# Mutating a nanobody against a bacterial flavin reductase like domain-containing protein

Target sequence: MKEVSYKDLKFNPFNLLGKEWMLLSAGNEPDGCNTMTISWGHLGCIWGHNDPTVVVYIRPNRYTKTFVDKEDYFTLCVMDASFKKQMAYLGSVSGRDEDKIGKTGLTKVFAENSIYFKEAKLVLVCKKQYAADLKESGFIDKEVFDQAYPNGDLHTMYVGKIEKILVRDDEYLGK

Starting nanobody, numbered sequentially along the chain: QVQLQESGGGLVQAGGSLRLSCAASGNIFNSPNSGWYRQAPGKEREFVAAILENGITFYADSVKGRFTISRDNAKNTVYLQMNSLKPEDTAVYYCASDFMEYWGQGTQVTVSS

Predicted starting complex, target first:
């Protein structure tokens, strides 16, 4: 994989998240790691001019949250369509109950102060800058709250600075 | 937005069949995956079956060959056909979508011996 600038990226973020999905991962080699598949989030800029950030959301009962809360970094990996079955599996089961990463045959890379997958097409290495639980009082459209949180399990929102971007090929690069 | 509602649960004798339905309020064919989970009293919720938007399916080992997950995009509904039911299948069954981001309220399945 090669490192690129965010200025070189070209893609539709709605397709990247909603159609291609991402693996959200955190951990370190001595203590272990976990991952989960996400199709929700944001790519943007905050707290600086041209300062690229991501926003991710994790419900309180997800095992990956314990790793994201402990670590300074998390990664987002976009995988080739040939890995759709592995990604669906990773998004369907808990790492508390089994070694789900091992069952996929994906190769862990402990680098960049974090953990990502060798097979990824795109890796965003993100340093946490801000975390806060969503609050019921913040929902202006109460139907959104009622539909998403009938069990009161509001997401924690994490803002991460994109510190490094790795690509495998030219798929996500402008020409 | 997606809201999920399970139906089709009930009491059945061992060896019997049930078909669970999960009706969605949003467009279910836009969901990256849908799945069924179950929780027996005093146990953790466990994976049962999943179906991807492209139709690929997976099953827990305990239900392979007995259960079939399917989807009808025109009816915005996901199904779980449960055959050869055993008392060990007794649980509250939940459907979920979008990688466990949306959950239904559950439907009780009770299998008597």

Every structure and every statement about binding here came from computation on a modelled interface, so each is a prediction rather than a measurement.

1. The first candidate carried N33→L in the nanobody's CDR1, where asparagine had hydrogen-bonded to S92 on a target helix. The mutation was predicted to stabilize the complex, and this candidate became the reference. Leucine rested on target A88, and nanobody L52 picked up target K84. Covering a small nonpolar patch was probably worth more than an exposed hydrogen bond.

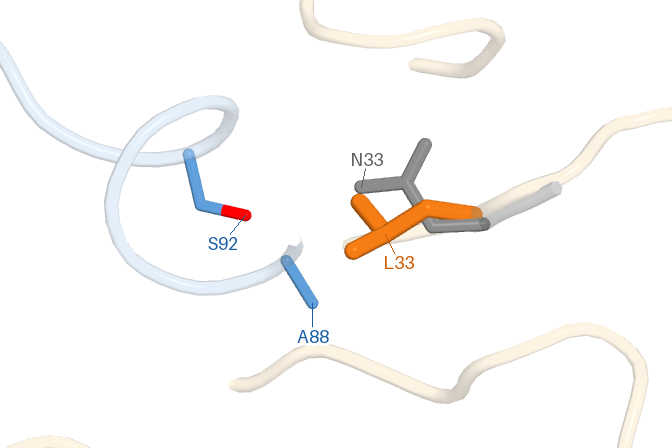
N33→L beside target A88 and S92, with the old side chain gray, the new one orange and target residues blue. Only one of the repeated predictions is pictured each time, with dashes for its possible hydrogen bonds; the text counts only contacts that most of the models share.

2. Next came E101→T in CDR3. The glutamate had formed salt bridges with target R59 and R62, packed on W40, and hydrogen-bonded to H155 and, through the backbone, to R59. The modelled interaction got weaker. Threonine kept only the W40 packing and the backbone bond, and nanobody F99 lost its backbone bond to target R62. Removing an acid from such positively charged surroundings was a likely cause.

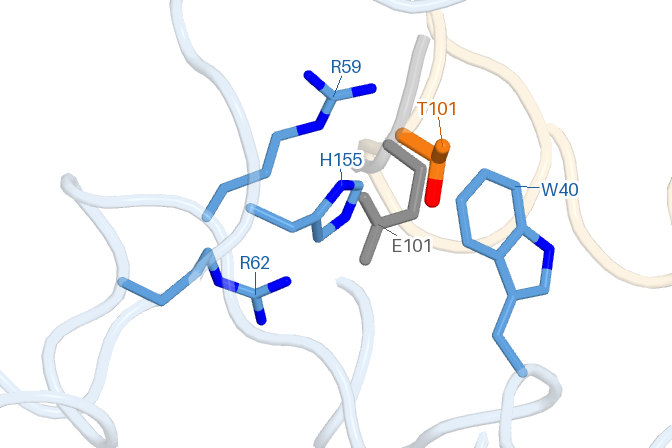
E101→T with target W40, R59, R62 and H155.

3. P32→V replaced a CDR1 proline that lay against W21, in a target loop. This candidate underperformed in silico. Valine still reached W21, but in CDR2, L52 lost target K84 and F58 lost target Y89 and S92. The branched side chain may have altered how the nanobody sat on the target.

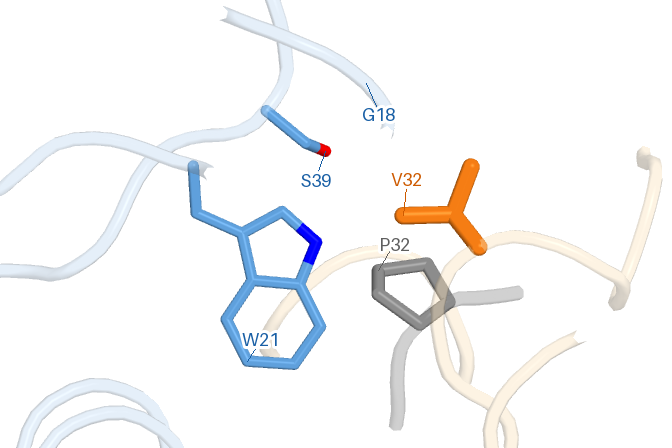
P32→V with target G18, W21 and S39.

4. In CDR3, M100→G removed a side chain that had packed against target R62 and S92. Predicted binding was essentially unchanged, and the reference was kept. Glycine made a backbone hydrogen bond to R62 instead. Either that bond compensated, or the methionine had contributed little.

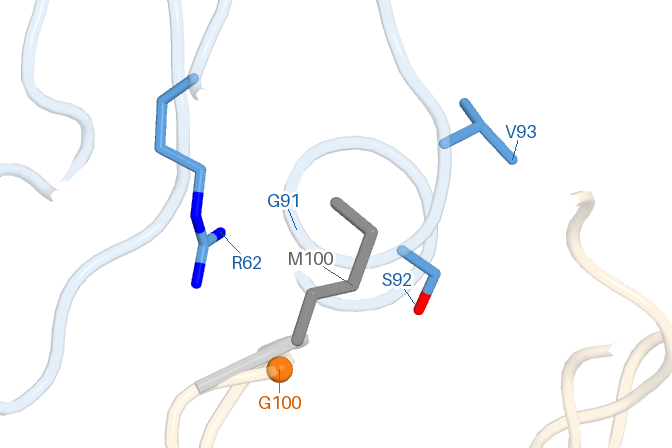
M100→G with target R62, G91, S92 and V93.

5. E101→I put a hydrophobic residue in place of the glutamate that contacted target W40, R59, R62 and H155. It was predicted to destabilize the complex. Like threonine, isoleucine retained the W40 packing and the backbone bond to R59, but neither the salt bridges nor the H155 bond. Extra nonpolar surface apparently could not substitute for an acid.

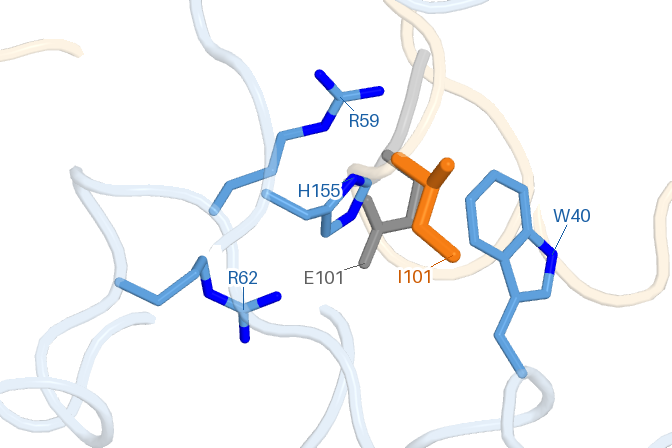
E101→I with target W40, R59, R62 and H155.

6. M100→E placed a negative charge where methionine had lain against target R62 and S92. Predicted binding was reduced. The glutamate did form a salt bridge with R62, although the packing was lost. Perhaps that bridge could not repay the cost of pulling a charge out of water so near the nanobody's own acidic D98 and E101.

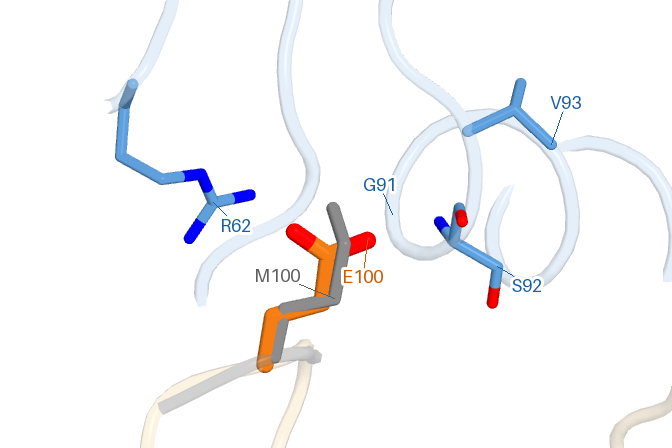
M100→E with target R62, G91, S92 and V93.

7. D98→S changed a CDR3 aspartate that only grazed target W40. The candidate performed about as well as the reference in silico and was not adopted. Serine grazed W40 too, while nanobody L52 lost target K84. At this marginal position, one small polar residue seemed as suitable as another.

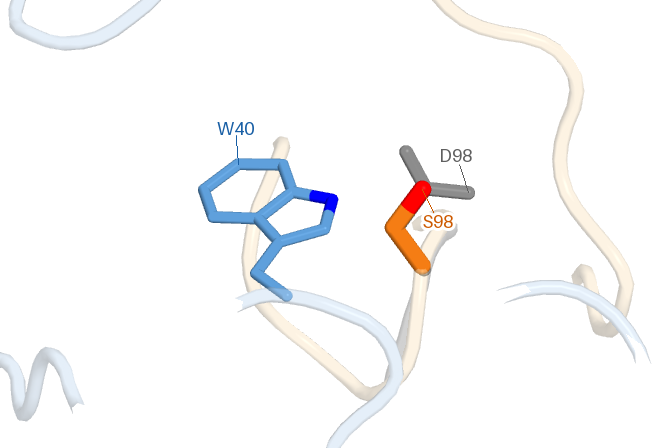
D98→S with target W40.

8. F99→Y added a hydroxyl to a CDR3 ring that nestled among target W21, T37, S39 and G91, with the residue's backbone bonded to R62. The modelled interaction got far weaker. No reliable pose emerged, so the tyrosine's contacts could not be described. A plausible inference was that the pocket had neither room nor a partner for the hydroxyl.

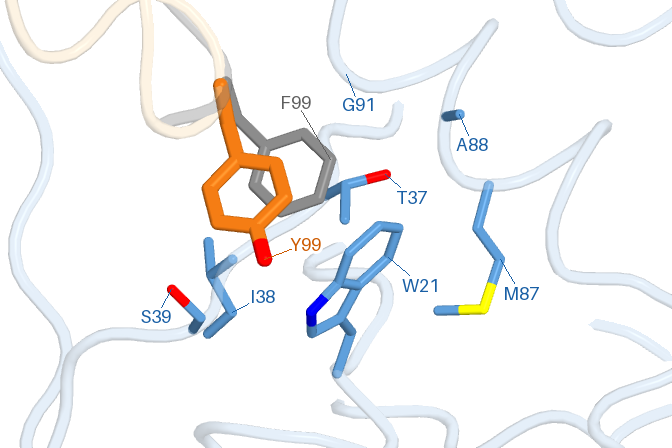
F99→Y with target W21, T37, I38, S39, M87, A88 and G91.

9. With P32→G, CDR1 gave up the proline ring that touched target W21. Predicted binding stayed about the same, as did the reference. Glycine had no consistent target contact, while nanobody F58 gained target K85 and nanobody M100 lost target R62. Touching W21 from here looked dispensable, suggesting that valine's trouble had been its shape.

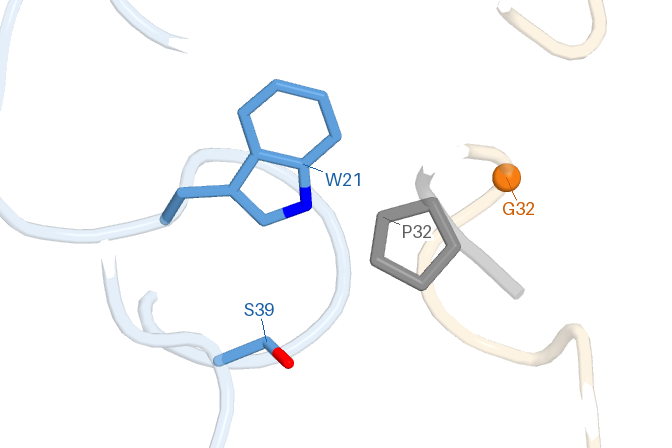
P32→G with target W21 and S39.

10. M100→P exchanged the flexible methionine lying on target R62 and S92 for a rigid ring. This candidate outperformed the reference in silico and replaced it, carrying L33 and P100 forward. Proline merely brushed target R59, R62 and G91. Nanobody F58 gained target K85 and nanobody Y102 gained target Q147, although E101 lost its salt bridge to target R62. With so little direct contact, proline may have helped by holding CDR3 in a favorable shape.

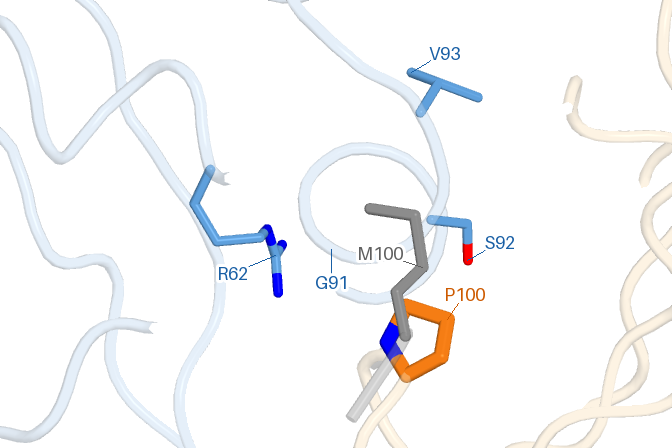
M100→P with target R62, G91, S92 and V93.

11. In CDR2, I56→S shortened a side chain that leaned on K85 of the target helix. The modelled interaction held roughly steady, so isoleucine stayed. Serine made no lasting contact, but the neighboring T57 gained a backbone hydrogen bond to target K85, which may have offset the lost packing.

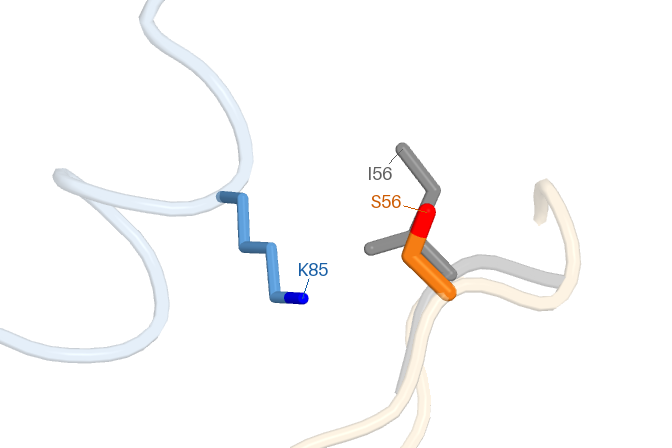
I56→S with target K85.

12. L33→I swapped the CDR1 leucine on target A88 for its isomer. Predicted binding showed no clear change, and leucine was retained. Isoleucine also packed on A88. Nanobody L52 gained target W21, P100 and E101 gained a backbone bond and a salt bridge respectively to target R62, and F58 lost target K85. Either aliphatic shape seemed able to cover the alanine.

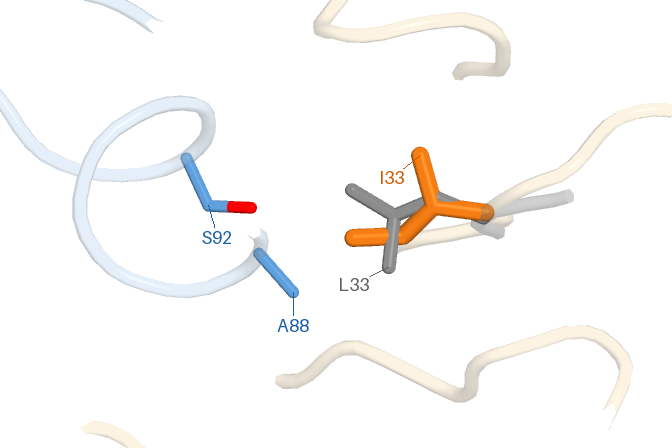
L33→I with target A88 and S92.

13. D98→V introduced a branched nonpolar residue where CDR3's aspartate had skimmed target W40. The mutation was predicted to destabilize the complex. Valine made only glancing contact with target S39, and nanobody N27 gained a hydrogen bond to target Q147. These contacts did not explain the loss. Since serine had been tolerated, valine's shape or hydrophobicity was a likelier cause than the missing charge.

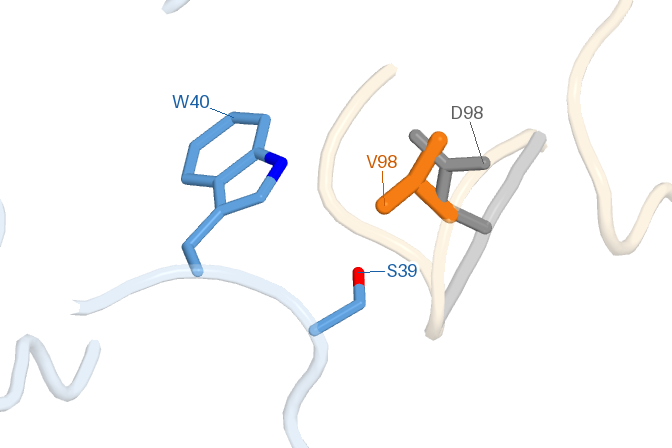
D98→V with target S39 and W40.

14. A50→H enlarged a CDR2 residue that had only just reached target S92. Predicted binding was sharply reduced. Histidine packed on target A88 and S92 and hydrogen-bonded to S92, and nanobody Y37, L52 and P100 also gained contacts. However, nanobody L33 and L52 both lost target A88, and F47 lost target V93. The ring probably wedged against the helix and displaced better nonpolar packing.

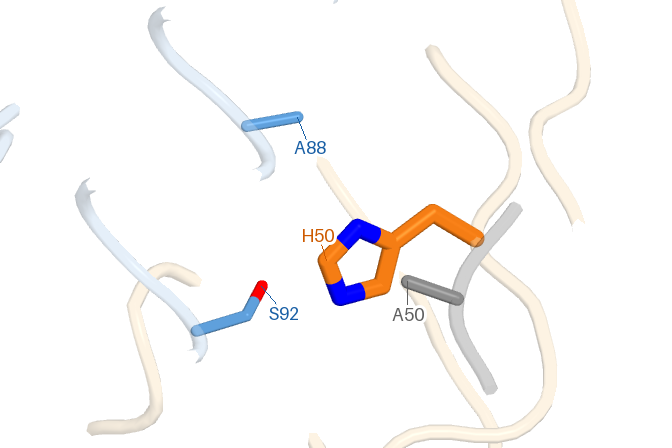
A50→H with target A88 and S92.

15. E101→D shortened the CDR3 acid by one carbon. In the reference, glutamate packed on target W40, had a salt bridge and a backbone bond to R59, and hydrogen-bonded to H155. Predicted binding was improved, and D101 joined L33 and P100 in the new reference. Aspartate kept the packing and backbone bond and added a hydrogen bond to W40, while giving up the salt bridge and H155. Those two contacts were thus not essential, and a compact acid may have engaged W40 better while keeping negative charge near the arginines.

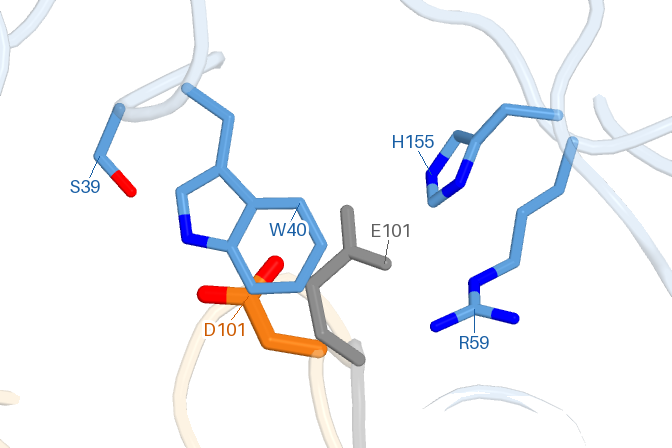
E101→D with target S39, W40, R59 and H155.

16. P32→V was then tested in this background, where the CDR1 proline still rested on target W21. The modelled interaction got weaker. Valine kept that contact, nanobody L33 also reached W21, and D101 gained a hydrogen bond to target S39. The contacts offered no explanation, but valine had now underperformed in two backgrounds, possibly because branching next to the backbone suited this loop poorly.

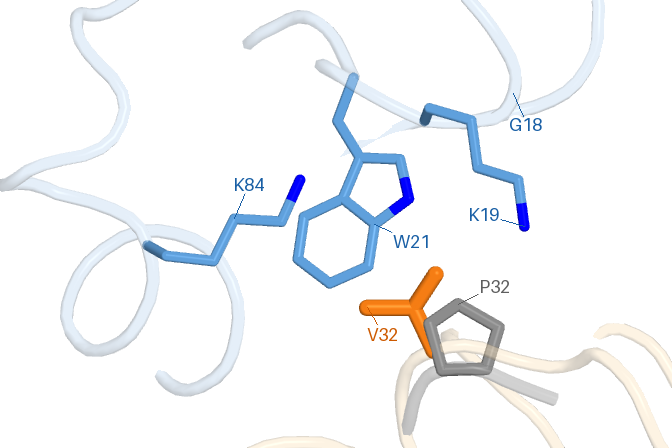
P32→V with target G18, K19, W21 and K84.

17. P100→E put an acid in place of the CDR3 proline that lightly touched target R59, R62 and G91. It was predicted to destabilize the complex severely, and the nanobody could not be placed with confidence. The mutation presumably combined two costs, the loss of proline's rigidity and the return of a glutamate that had already fared poorly here.

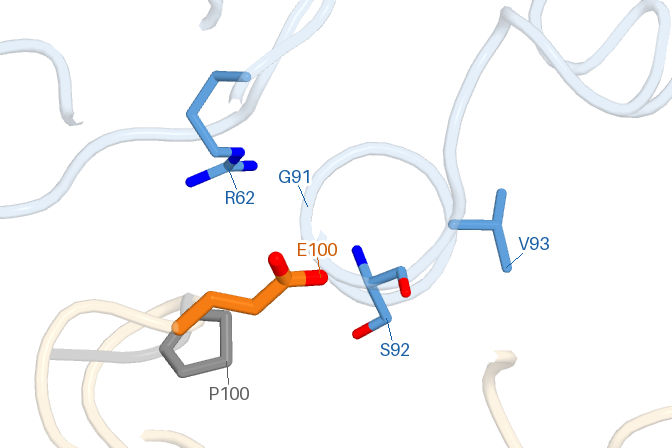
P100→E with target R62, G91, S92 and V93.

18. I56→G stripped away the CDR2 side chain that packed against target K85. The candidate underperformed the reference in silico. As with serine, the position lost steady contact and nanobody T57 gained a backbone bond to K85, so contacts alone did not separate the two. Glycine may have left the loop too flexible.

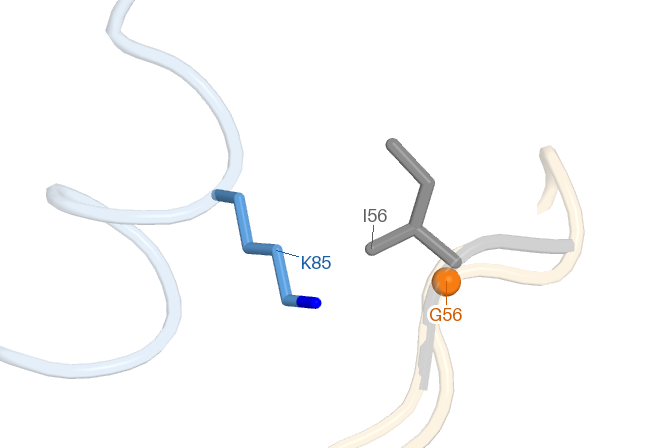
I56→G with target K85.

The best design overall was candidate 15, which combined N33→L, M100→P and E101→D. It outperformed the starting nanobody by a wide margin in silico, with moderate confidence in the predicted interface.

Final sequence: QVQLQESGGGLVQAGGSLRLSCAASGNIFNSPLSGWYRQAPGKEREFVAAILENGITFYADSVKGRFTISRDNAKNTVYLQMNSLKPEDTAVYYCASDFPDYWGQGTQVTVSS

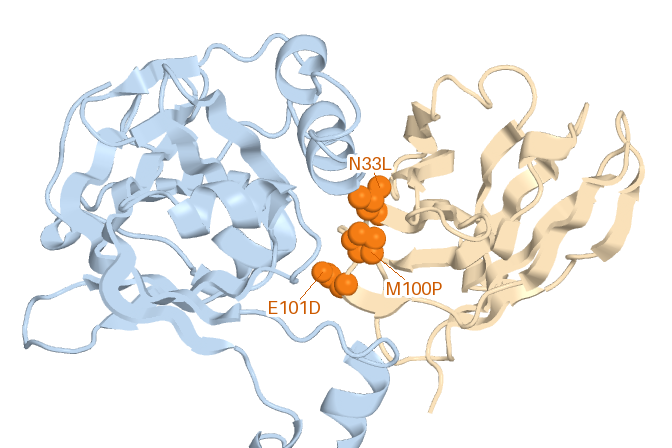
The whole final complex, with the target pale blue, the nanobody pale orange and side chains that differ from the start as orange spheres.

What did this target want from a binder? In CDR3, the predictions favored phenylalanine at 99, set among target W21, T37, I38, S39 and G91, and proline beside it at 100. They favored an acid at 101, preferably aspartate, bonded to target W40 and R59. The nanobody's Y102 extended this patch across target W40, Q147 and A148.

Along the target helix, the predictions favored leucine or isoleucine at nanobody position 33 to cover A88, and alanine over a bulky histidine at 50. Nanobody L52 and F58 packed on the same helix, F47 covered target S92 and V93, Y37 bonded to the backbone of target S92, and D61 paired with target K103, although none of these five was tested by mutation. Nanobody positions 32, 56 and 98 were more forgiving, accepting glycine, serine and serine respectively.

The predictions argued most strongly against tyrosine at 99, histidine at 50 and glutamate at 100, and also against valine at 32 or 98, glycine at 56, and threonine or isoleucine at 101. Overall, they favored snug nonpolar packing, a constrained CDR3 and one well-placed acid over simply adding hydrogen bonds or salt bridges.